Nanobody substitutions against a Leptospira MarR family regulator

This site asks a binder to cover exposed hydrophobic side chains while accommodating the acids and bases scattered among them. It spans helices, strands and loops, whose backbone also offers hydrogen bonding partners. The target is a MarR family transcriptional regulator from Leptospira, possibly a single domain of it, and the binder is a nanobody (VHH).

Target sequence: MKRKAKKGDALLELLKVFLENPGLSFSRRVLQKRIRKTVRTTNYNLNRLVKSGIIRREGSILYTLSERYYLKFVHNGGKRI

Starting nanobody: QVQLVESVGGLVQPGDSLRLSCAASGPNFDSYFFAWFRQVPGKEREFVSHINIGGNAAYADSVEGRFTISRDSAKRTVYLQMNTLAPEDTAAYYCAAASSFNFGRVRPEDYDSWGQGTLVTVSS

The predicted pose of the binder on its target:
């Protein structure tokens, strides 16, 4: 049961990092360490989050919560969804 | 507008630790993101670390695991604890502040207020 919960959760673990740290920017390397996944899995899911507009790239190597979700989460308390 | 003043830096040996502080005067300390940048002469300012209003922090890859940014609302002060210093950490270190409404917080132009900078030299 516990291992099955990890199979599909790389995307959710990345999302958790950004939602718990609004306005902060993270490299792929730091994100990979935090979610404990491979480079390939981490890059794949980061690209999905960028394509969906939930996060954006900042400079060449950093990622952060997109402005839309940052403003929604931080200034509305994140609970008005 | 917040005014920022960094502590005196220093000359240290490789492997040493040093803590910088940045005193912030003016209203609304709790409404600011703070960051540390550094600059080697002849190069552009480089992002080191930033800290949000909730006290959570993130770091450039080059310092992650060695440096820690923190903030103390009661003292209106931001800190940079620098451990395991190496010659490549030699630079002028700058404290910076931006309103919590600012976005894109790793470039110098994303920050509204700056300290005058303090020199940290790690002997080679």
């Amino acid at each position: 049961m516990k291992r099955k919960a990890k199979k599909g959760d790389a995307l959710l673990e990345l999302l958790k990092v950004f939602l718990e740290n609004p306005g902060l920017s993270f490299s792929r390397r730091v994100l990979q360490k935090r979610i404990r996944k491979t480079v390939r899995t981490t890059n794949y899911n980061l690209n999905r989050l960028v394509k969906s507009g939930i996060i954006r790239r900042e400079g060449s190597i950093l990622y952060t919560l997109s402005e839309r979700y940052y403003l929604k989460f931080v200034h509305n308390g994140g609970k008005r969804i | 507008q917040v005014q920022l003043v960094e502590s005196v830096g220093g000359l240290v040996q490789p492997g040493d630790s040093l803590r910088l502080s940045c005193a912030a005067s003016g209203p609304n300390f709790d409404s600011y993101f703070f960051a540390w940048f550094r600059q080697v002469p002849g190069k552009e300012r480089e992002f080191v670390s930033h800290i949000n209003i909730g006290g959570n922090a993130a770091y450039a890859d080059s310092v992650e695991g060695r440096f820690t940014i923190s903030r103390d609302s009661a003292k209106r002060t931001v800190y940079l604890q620098m451990n395991t210093l190496a010659p490549e950490d030699t630079a002028a270190y700058y404290c910076a502040a931006a309103s919590s409404f600012n976005f894109g917080r790793v470039r110098p132009e994303d920050y509204d207020s700056w300290g005058q900078g303090t020199l940290v030299t790690v002997s080679s």

All structures and effects on binding described here come from computer modelling, and none has been measured. Residues are numbered sequentially along each chain, without an antibody numbering scheme. Each mutant is made from the best design so far and compared with it, and substitutions are always in the nanobody.

1. Asp110 to Ser changes a CDR3 acid that lies near the like charge of target Glu58. The substitution is predicted to be tolerated, with no clear change, and the starting design stays. Ser110 has no lasting contact with the target. Removing the apparent repulsion achieves little, which suggests that it was weak.

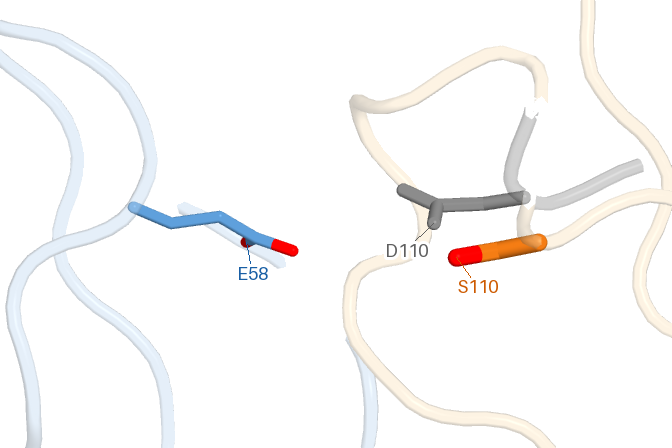
Asp110 to Ser near target Glu58, with the old side chain in gray, the new one in orange and target residues in blue. Here and below, any dashes link polar atoms that lie close in one sampled model; the text counts only contacts that most of the models share.

2. His50 to Tyr alters a CDR2 residue that rests against target Leu24 and Ser25 and hydrogen bonds to the Ser25 backbone. Computed binding goes down, so His50 stays. The model cannot place this mutant reliably. The longer tyrosine probably cannot reproduce histidine's hydrogen bond in the space available.

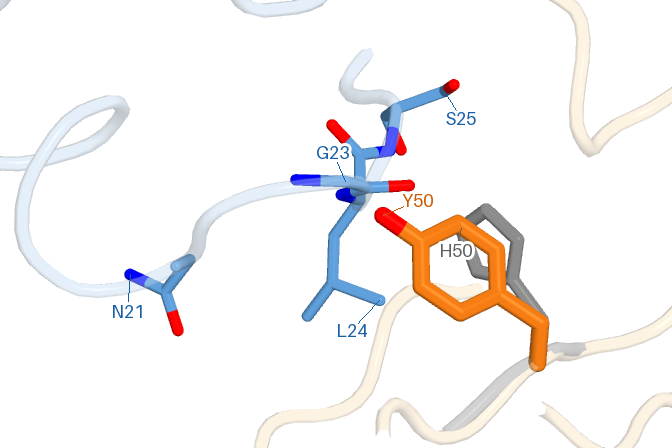
His50 to Tyr, laid onto the earlier design's pose, with target Asn21, Gly23, Leu24 and Ser25.

3. His50 to Phe puts a nonpolar ring at the same contact with target Leu24 and Ser25. This is predicted to be damaging and is dropped. Again no dependable pose emerges. Since both replacements are aromatic, a ring alone seems insufficient, and histidine's compact shape and polar nitrogens probably matter.

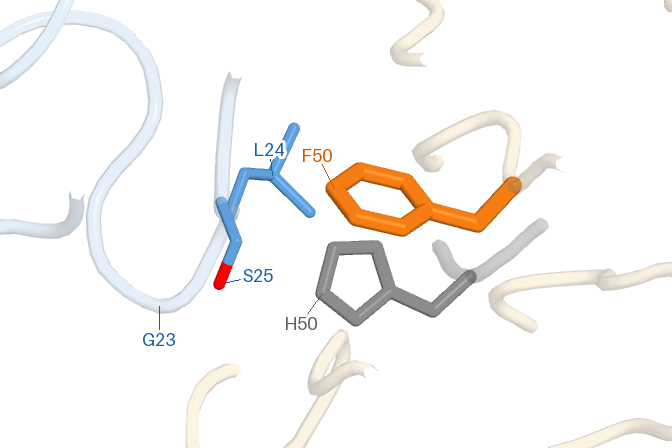
His50 to Phe, with target Gly23, Leu24 and Ser25.

4. Gly54 to Asn adds a side chain at a CDR2 position with no steady hold on the target. Computed binding goes up, and this mutant becomes the best design so far. Asn54 only grazes target Gly78, too slight a contact to explain the gain. An effect on the shape of CDR2 is possible.

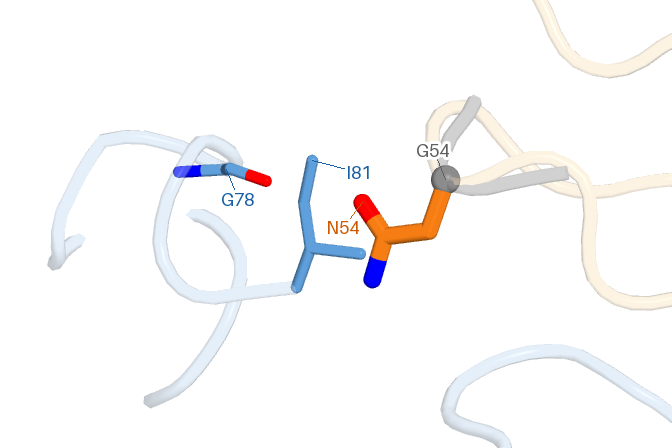
Gly54 to Asn, with target Gly78 and Ile81.

5. Asp110 to Asn replaces the acid near target Glu58 with an amide of similar size. Computed binding is about unchanged, and the substitution is not taken up here. Asn110 makes no persistent target contact, although the backbone of nanobody Val106 gains a hydrogen bond to Glu58. As with serine, the charge at position 110 appears to matter little.

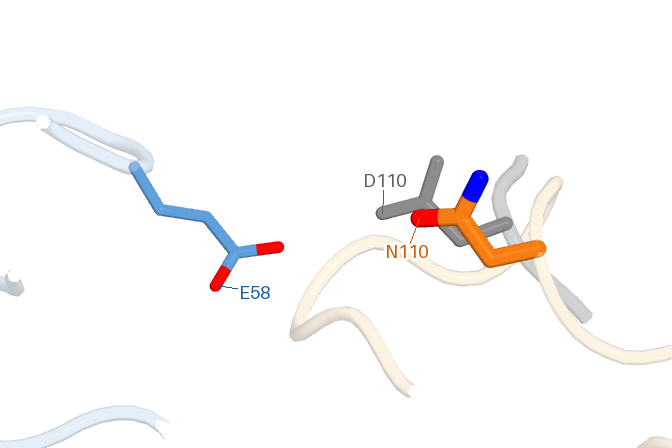
Asp110 to Asn, with target Glu58.

6. Phe33 to Ile, in CDR1, comes together with Asp110 to Asn. Phe33 lies against target Gly23 and Tyr70, while Asp110 is near target Glu58. The pair is predicted to be advantageous, and both are carried forward. Ile33 just brushes Tyr70, Asn110 has no steady partner, and nanobody Asn52 loses its packing against target Leu24. Asn110 alone made no clear difference, which points to Ile33 or to the combination. The contacts do not explain the gain, though a smaller side chain might let neighbouring loops settle better.

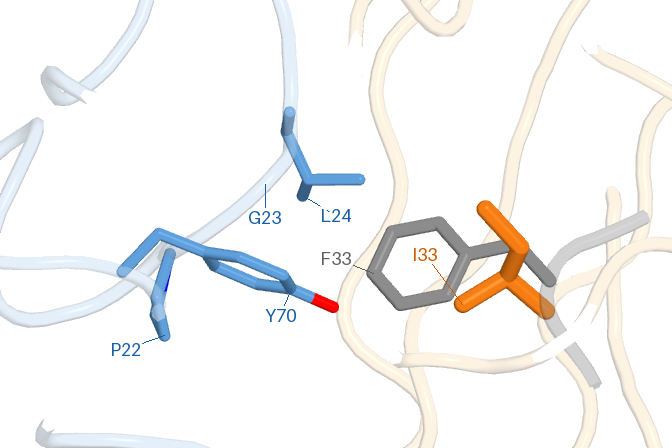
Phe33 to Ile, with target Pro22, Gly23, Leu24 and Tyr70.

7. Ser100 to Lys and Phe103 to His both alter CDR3. The Ser100 backbone hydrogen bonds to target Tyr70, and Phe103 covers target Glu67, Tyr70 and Leu71. Computed binding rises, making this the best design so far. Lys100 keeps the backbone bond and reaches target Val74, while His103 touches and hydrogen bonds to Glu67 but leaves Tyr70 and Leu71. Elsewhere, nanobody Phe101 gains contact with target His75, and nanobody Asn56 loses its bond to the target's Glu20 backbone. Either lysine's long chain or histidine's polar ring could be helping, as neither is tested alone.

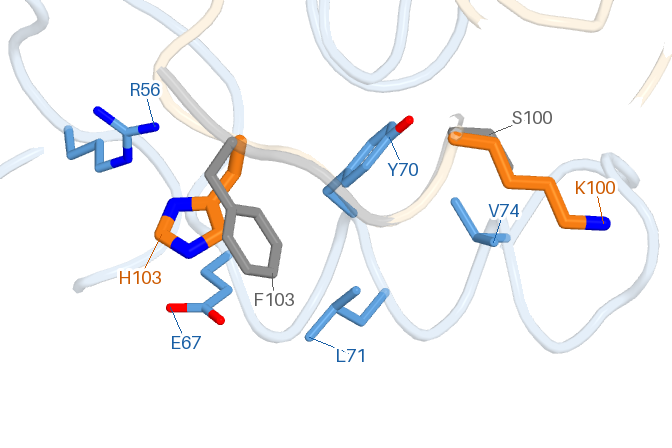
Phe103 to His and Ser100 to Lys, with target Arg56, Glu67, Tyr70, Leu71 and Val74.

8. Asn52 to Trp in CDR2 is paired with Arg105 to Gly in CDR3. Asn52 hydrogen bonds to the backbone of target Pro22. Arg105 lies against target Gly23 and Tyr70, sits near target Arg56, and bonds through its backbone to target Glu58. Computed binding falls steeply, and both substitutions are discarded. The complex has no reliable pose. Tryptophan may crowd the target loop, and glycine may strip away packing and loosen CDR3, but the two effects cannot be separated.

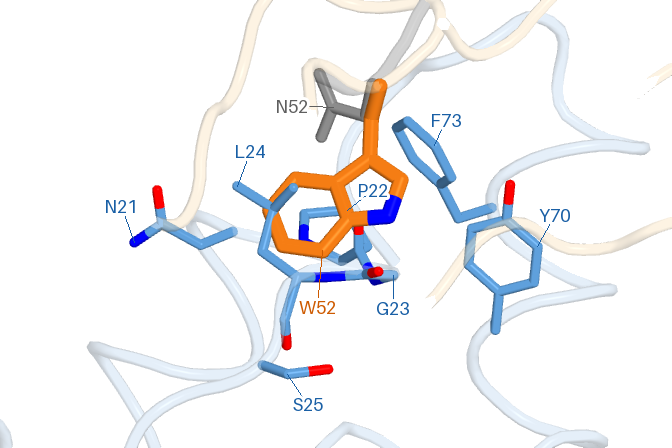
Asn52 to Trp, laid onto the earlier design's pose, with target Asn21, Pro22, Gly23, Leu24, Ser25, Tyr70 and Phe73.

9. Ile53 to Tyr enlarges a CDR2 side chain that touches target Phe73. The substitution is predicted to be damaging, so Ile53 remains. Tyr53 meets target Tyr70 and Val74 instead. Nanobody Asn52 regains target Leu24, but nanobody Asn54 loses Phe73, and framework Asp61 loses a salt bridge to target Arg29. The ring may be finding its new contacts at the cost of shifting the rest of the interface.

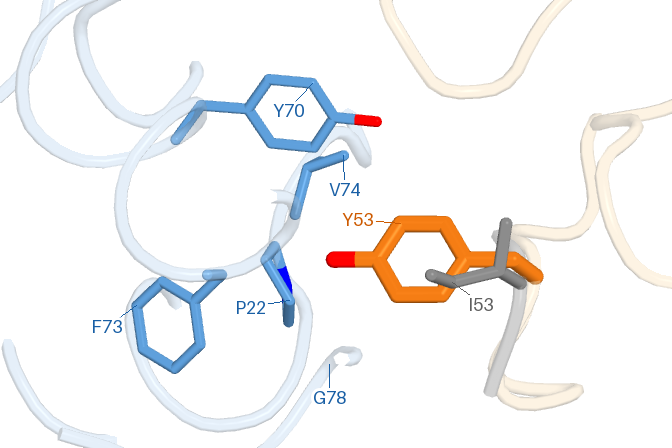
Ile53 to Tyr, with target Pro22, Tyr70, Phe73, Val74 and Gly78.

10. Arg105 to Glu reverses the charge beside target Arg56, at a residue that also touches target Gly23 and Tyr70 and forms a backbone bond to target Glu58. Computed binding drops sharply, and Arg105 is retained. The model finds no convincing arrangement for the complex. Glutamate might have paired with Arg56, but it is shorter and would also sit near the acidic Glu58. Arginine's reach probably outweighs its like-charged neighbour, a reading that also fits the mutant containing Gly105.

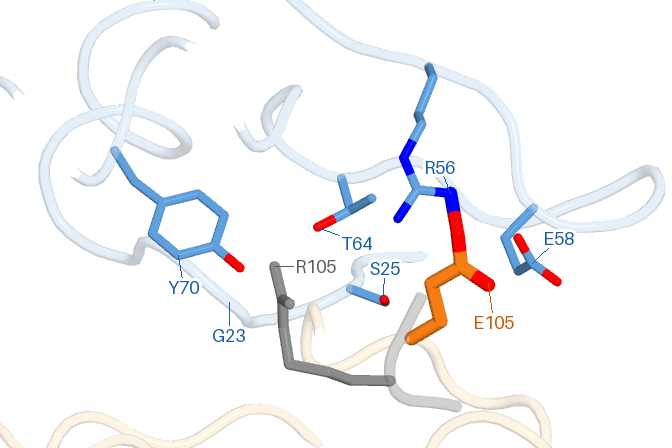
Arg105 to Glu, with target Gly23, Ser25, Arg56, Glu58, Thr64 and Tyr70.

11. Val106 to Lys changes a CDR3 residue that fits against target Glu58 and Leu62 and hydrogen bonds to Glu58 through its backbone. This is predicted to be severely damaging and is set aside. No trustworthy pose remains. Although lysine could in principle pair with Glu58, a long charged chain probably fits poorly where compact valine meets the target's strands.

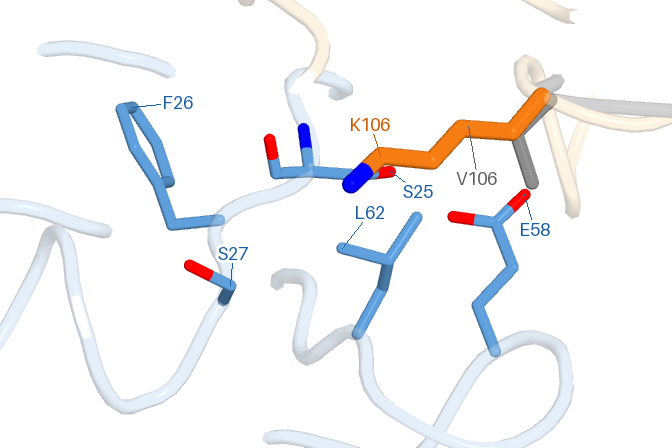
Val106 to Lys, laid onto the earlier design's pose, with target Ser25, Phe26, Ser27, Glu58 and Leu62.

12. His103 to Tyr revisits the CDR3 residue that touches and hydrogen bonds to target Glu67. Computed binding goes up, and Tyr103 joins the best design so far. Its ring spans target Glu67, Tyr70 and Leu71, and its backbone bonds to target Arg56. Nanobody Phe101 gains target Leu71, nanobody Asn52 regains target Leu24, and the backbone of nanobody Gly104 bonds to target Ser25. Meanwhile, nanobody Ile53 and Asn54 leave target Phe73, and Asn54 loses a bond to the target's Gly78 backbone. Tyrosine seems to cover the helix more fully than histidine and to seat CDR3 more closely.

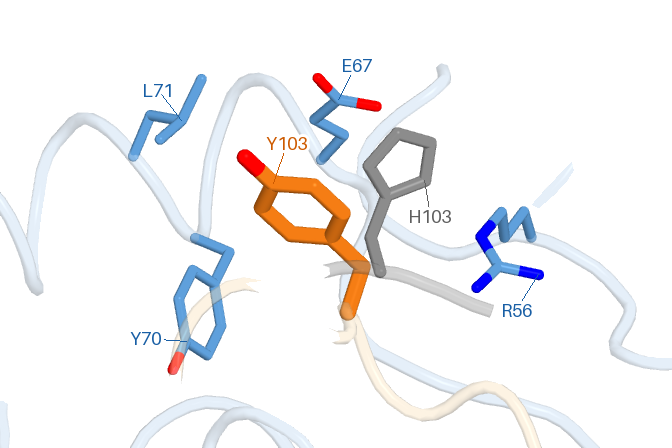
His103 to Tyr, with target Arg56, Glu67, Tyr70 and Leu71.

13. Asn54 to Glu introduces an acid at a CDR2 position now resting against target Arg80. Computed binding goes down a long way, so Asn54 stays. Glu54 lies against target Phe73 and forms no salt bridge with Arg80. Nanobody Phe47 gains target Leu62, and nanobody Arg105 trades packing against target Glu58 for a backbone bond. Framework Glu64 loses its salt bridge to target Lys33, and nanobody Tyr103 loses its bond to target Arg56. An unpaired charge beside a hydrophobic ring may be disturbing the whole fit.

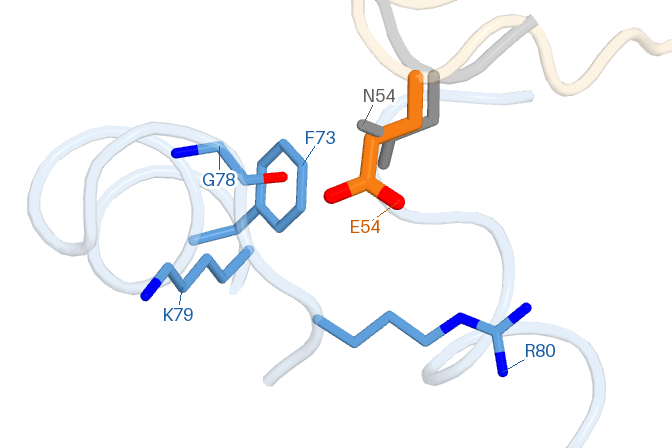
Asn54 to Glu, with target Phe73, Gly78, Lys79 and Arg80.

14. Val106 to His places a polar ring where valine meets target Glu58 and Leu62 and makes its backbone bond to Glu58. The predicted damage is large, and Val106 is kept. His106 still touches both residues and hydrogen bonds to Glu58, while nanobody Ile53 and Asn54 return to target Phe73. However, nanobody Asn52, Glu64 and Phe101 lose their respective contacts with target Leu24, Lys33 and Leu71. Taken with lysine, this suggests that larger polar side chains here push the interface out of register.

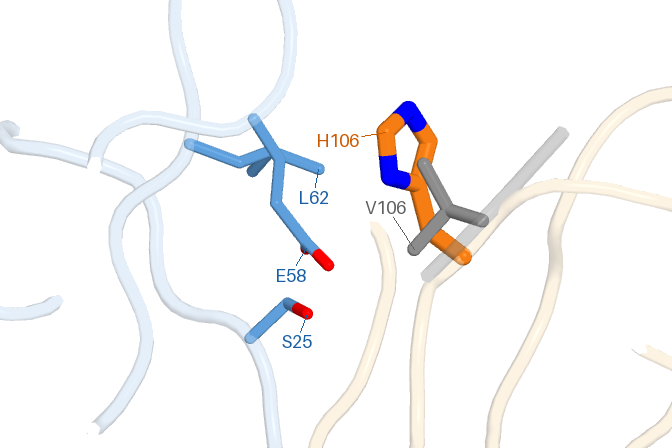
Val106 to His, with target Ser25, Glu58 and Leu62.

15. Tyr103 to Trp enlarges the ring lying over target Glu67, Tyr70 and Leu71, at a residue whose backbone bonds to target Arg56. Computed binding declines, and Tyr103 stays. Trp103 preserves all these contacts, but neighbouring nanobody Phe101 loses Leu71. The wider ring may crowd its neighbour off the helix.

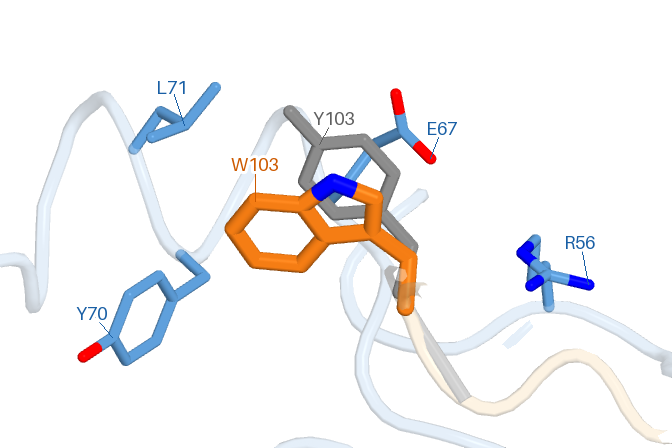
Tyr103 to Trp, with target Arg56, Glu67, Tyr70 and Leu71.

16. His50 to Arg and Asn54 to Tyr are combined in CDR2. His50 touches target Leu24 and Ser25 and bonds to the Ser25 backbone, while Asn54 lies against target Arg80. The pair is predicted to be highly damaging, and neither is kept. The pose becomes uncertain. The earlier His50 mutants make Arg50 a plausible cause, but Tyr54 may contribute too.

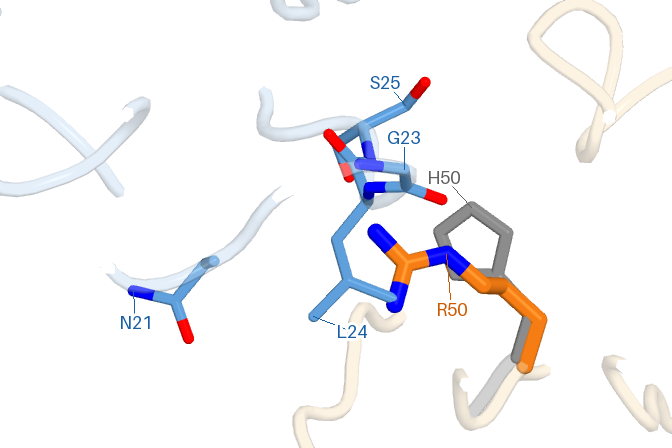
His50 to Arg, laid onto the earlier design's pose, with target Asn21, Gly23, Leu24 and Ser25.

17. Phe101 to Tyr and Tyr103 to Ile change the CDR3 rings that share target Tyr70 and Leu71. Tyr103 also touches target Glu67 and makes a backbone bond to target Arg56. Computed binding goes down, and both substitutions are dropped. Tyr101 moves to target Val74 and His75, while Ile103 keeps only Glu67 and the backbone bond. Nanobody Ile53 and Asn54 regain target Phe73, but nanobody Asn52, Gly104 and Arg105 lose contacts. Uncovering Tyr70 and Leu71 is a likely cost, though it cannot be assigned to either substitution.

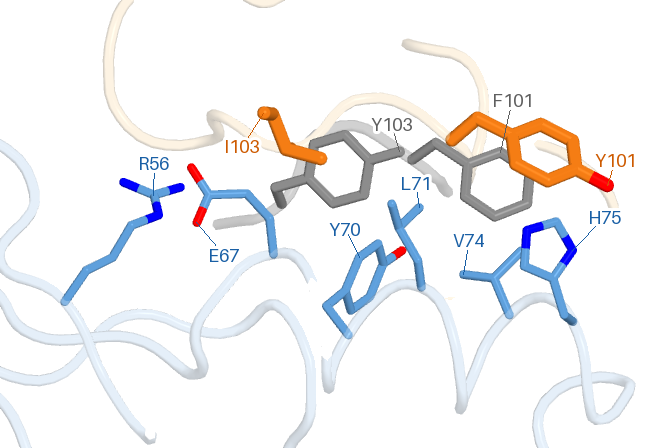
Tyr103 to Ile and Phe101 to Tyr, with target Arg56, Glu67, Tyr70, Leu71, Val74 and His75.

18. His50 to Ala accompanies Phe101 to Tyr. His50 holds target Leu24 and Ser25 by packing and a hydrogen bond, and Phe101 covers target Tyr70 and Leu71. Computed binding falls heavily, leaving the best design so far unchanged. The model gives no reliable placement. Tyr101 still allowed a pose in the previous mutant, so suspicion falls on alanine, which cannot make histidine's side-chain hydrogen bond. It is not tested alone, however.

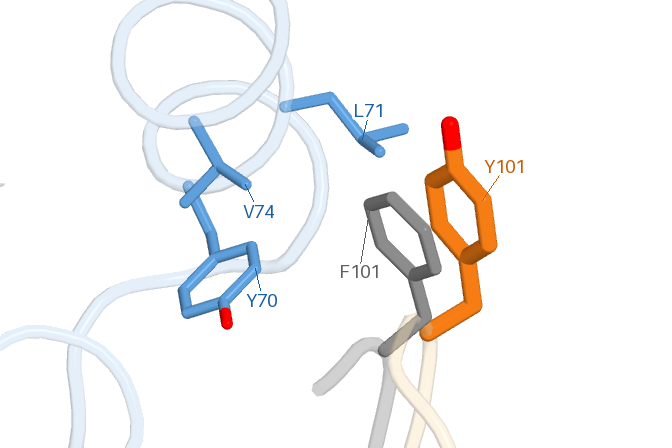
Phe101 to Tyr, laid onto the earlier design's pose, with target Tyr70, Leu71 and Val74.

The best design overall is mutant 12, which carries Phe33 to Ile, Gly54 to Asn, Ser100 to Lys, Phe103 to Tyr and Asp110 to Asn. Its computed binding is far above that of the starting nanobody, and its interface is modelled with confidence.

Final nanobody: QVQLVESVGGLVQPGDSLRLSCAASGPNFDSYIFAWFRQVPGKEREFVSHININGNAAYADSVEGRFTISRDSAKRTVYLQMNTLAPEDTAAYYCAAASKFNYGRVRPENYDSWGQGTLVTVSS

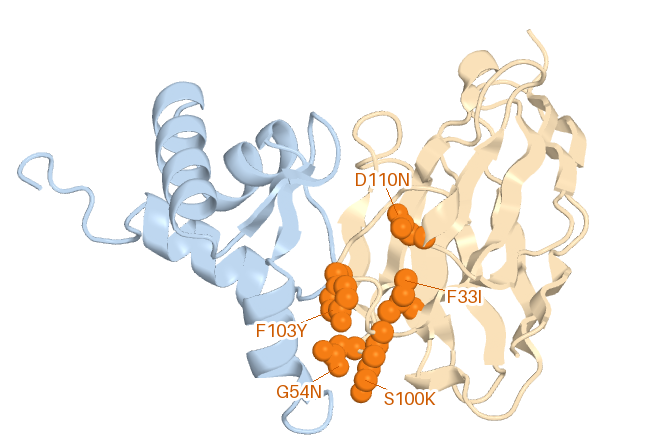
The whole final complex, with the target in pale blue, the nanobody in pale orange and side chains that differ from the start as orange spheres.

Against the target loop from Glu20 to Phe26, the predictions favor compact nanobody side chains that hydrogen bond to exposed backbone. His50 is preferred to every replacement tried, and Asn52 and Asn56 make similar bonds while Ala58 touches target Leu24 and Phe26. Nearby, they favor isoleucine over tyrosine at position 53 and neutral asparagine over glycine or glutamate at 54. Framework Asp61 and Glu64 supply acids for target Arg29 and Lys33, though neither was varied.

In CDR3, the predictions favor Phe101 and Tyr103 together over target Tyr70 and Leu71, with tyrosine ahead of both histidine and tryptophan at 103. Beside target Glu58 and Leu62, they favor a long basic residue at 105 and a small hydrophobic one at 106. Ile33 and Lys100 belong to favorable pairs but lack separate tests, and position 110 appears permissive. The predictions argue against replacing His50, adding bulk at 106, or introducing a charge merely because an opposite one is close by, as Glu54, Glu105 and Lys106 each bring a large computed loss.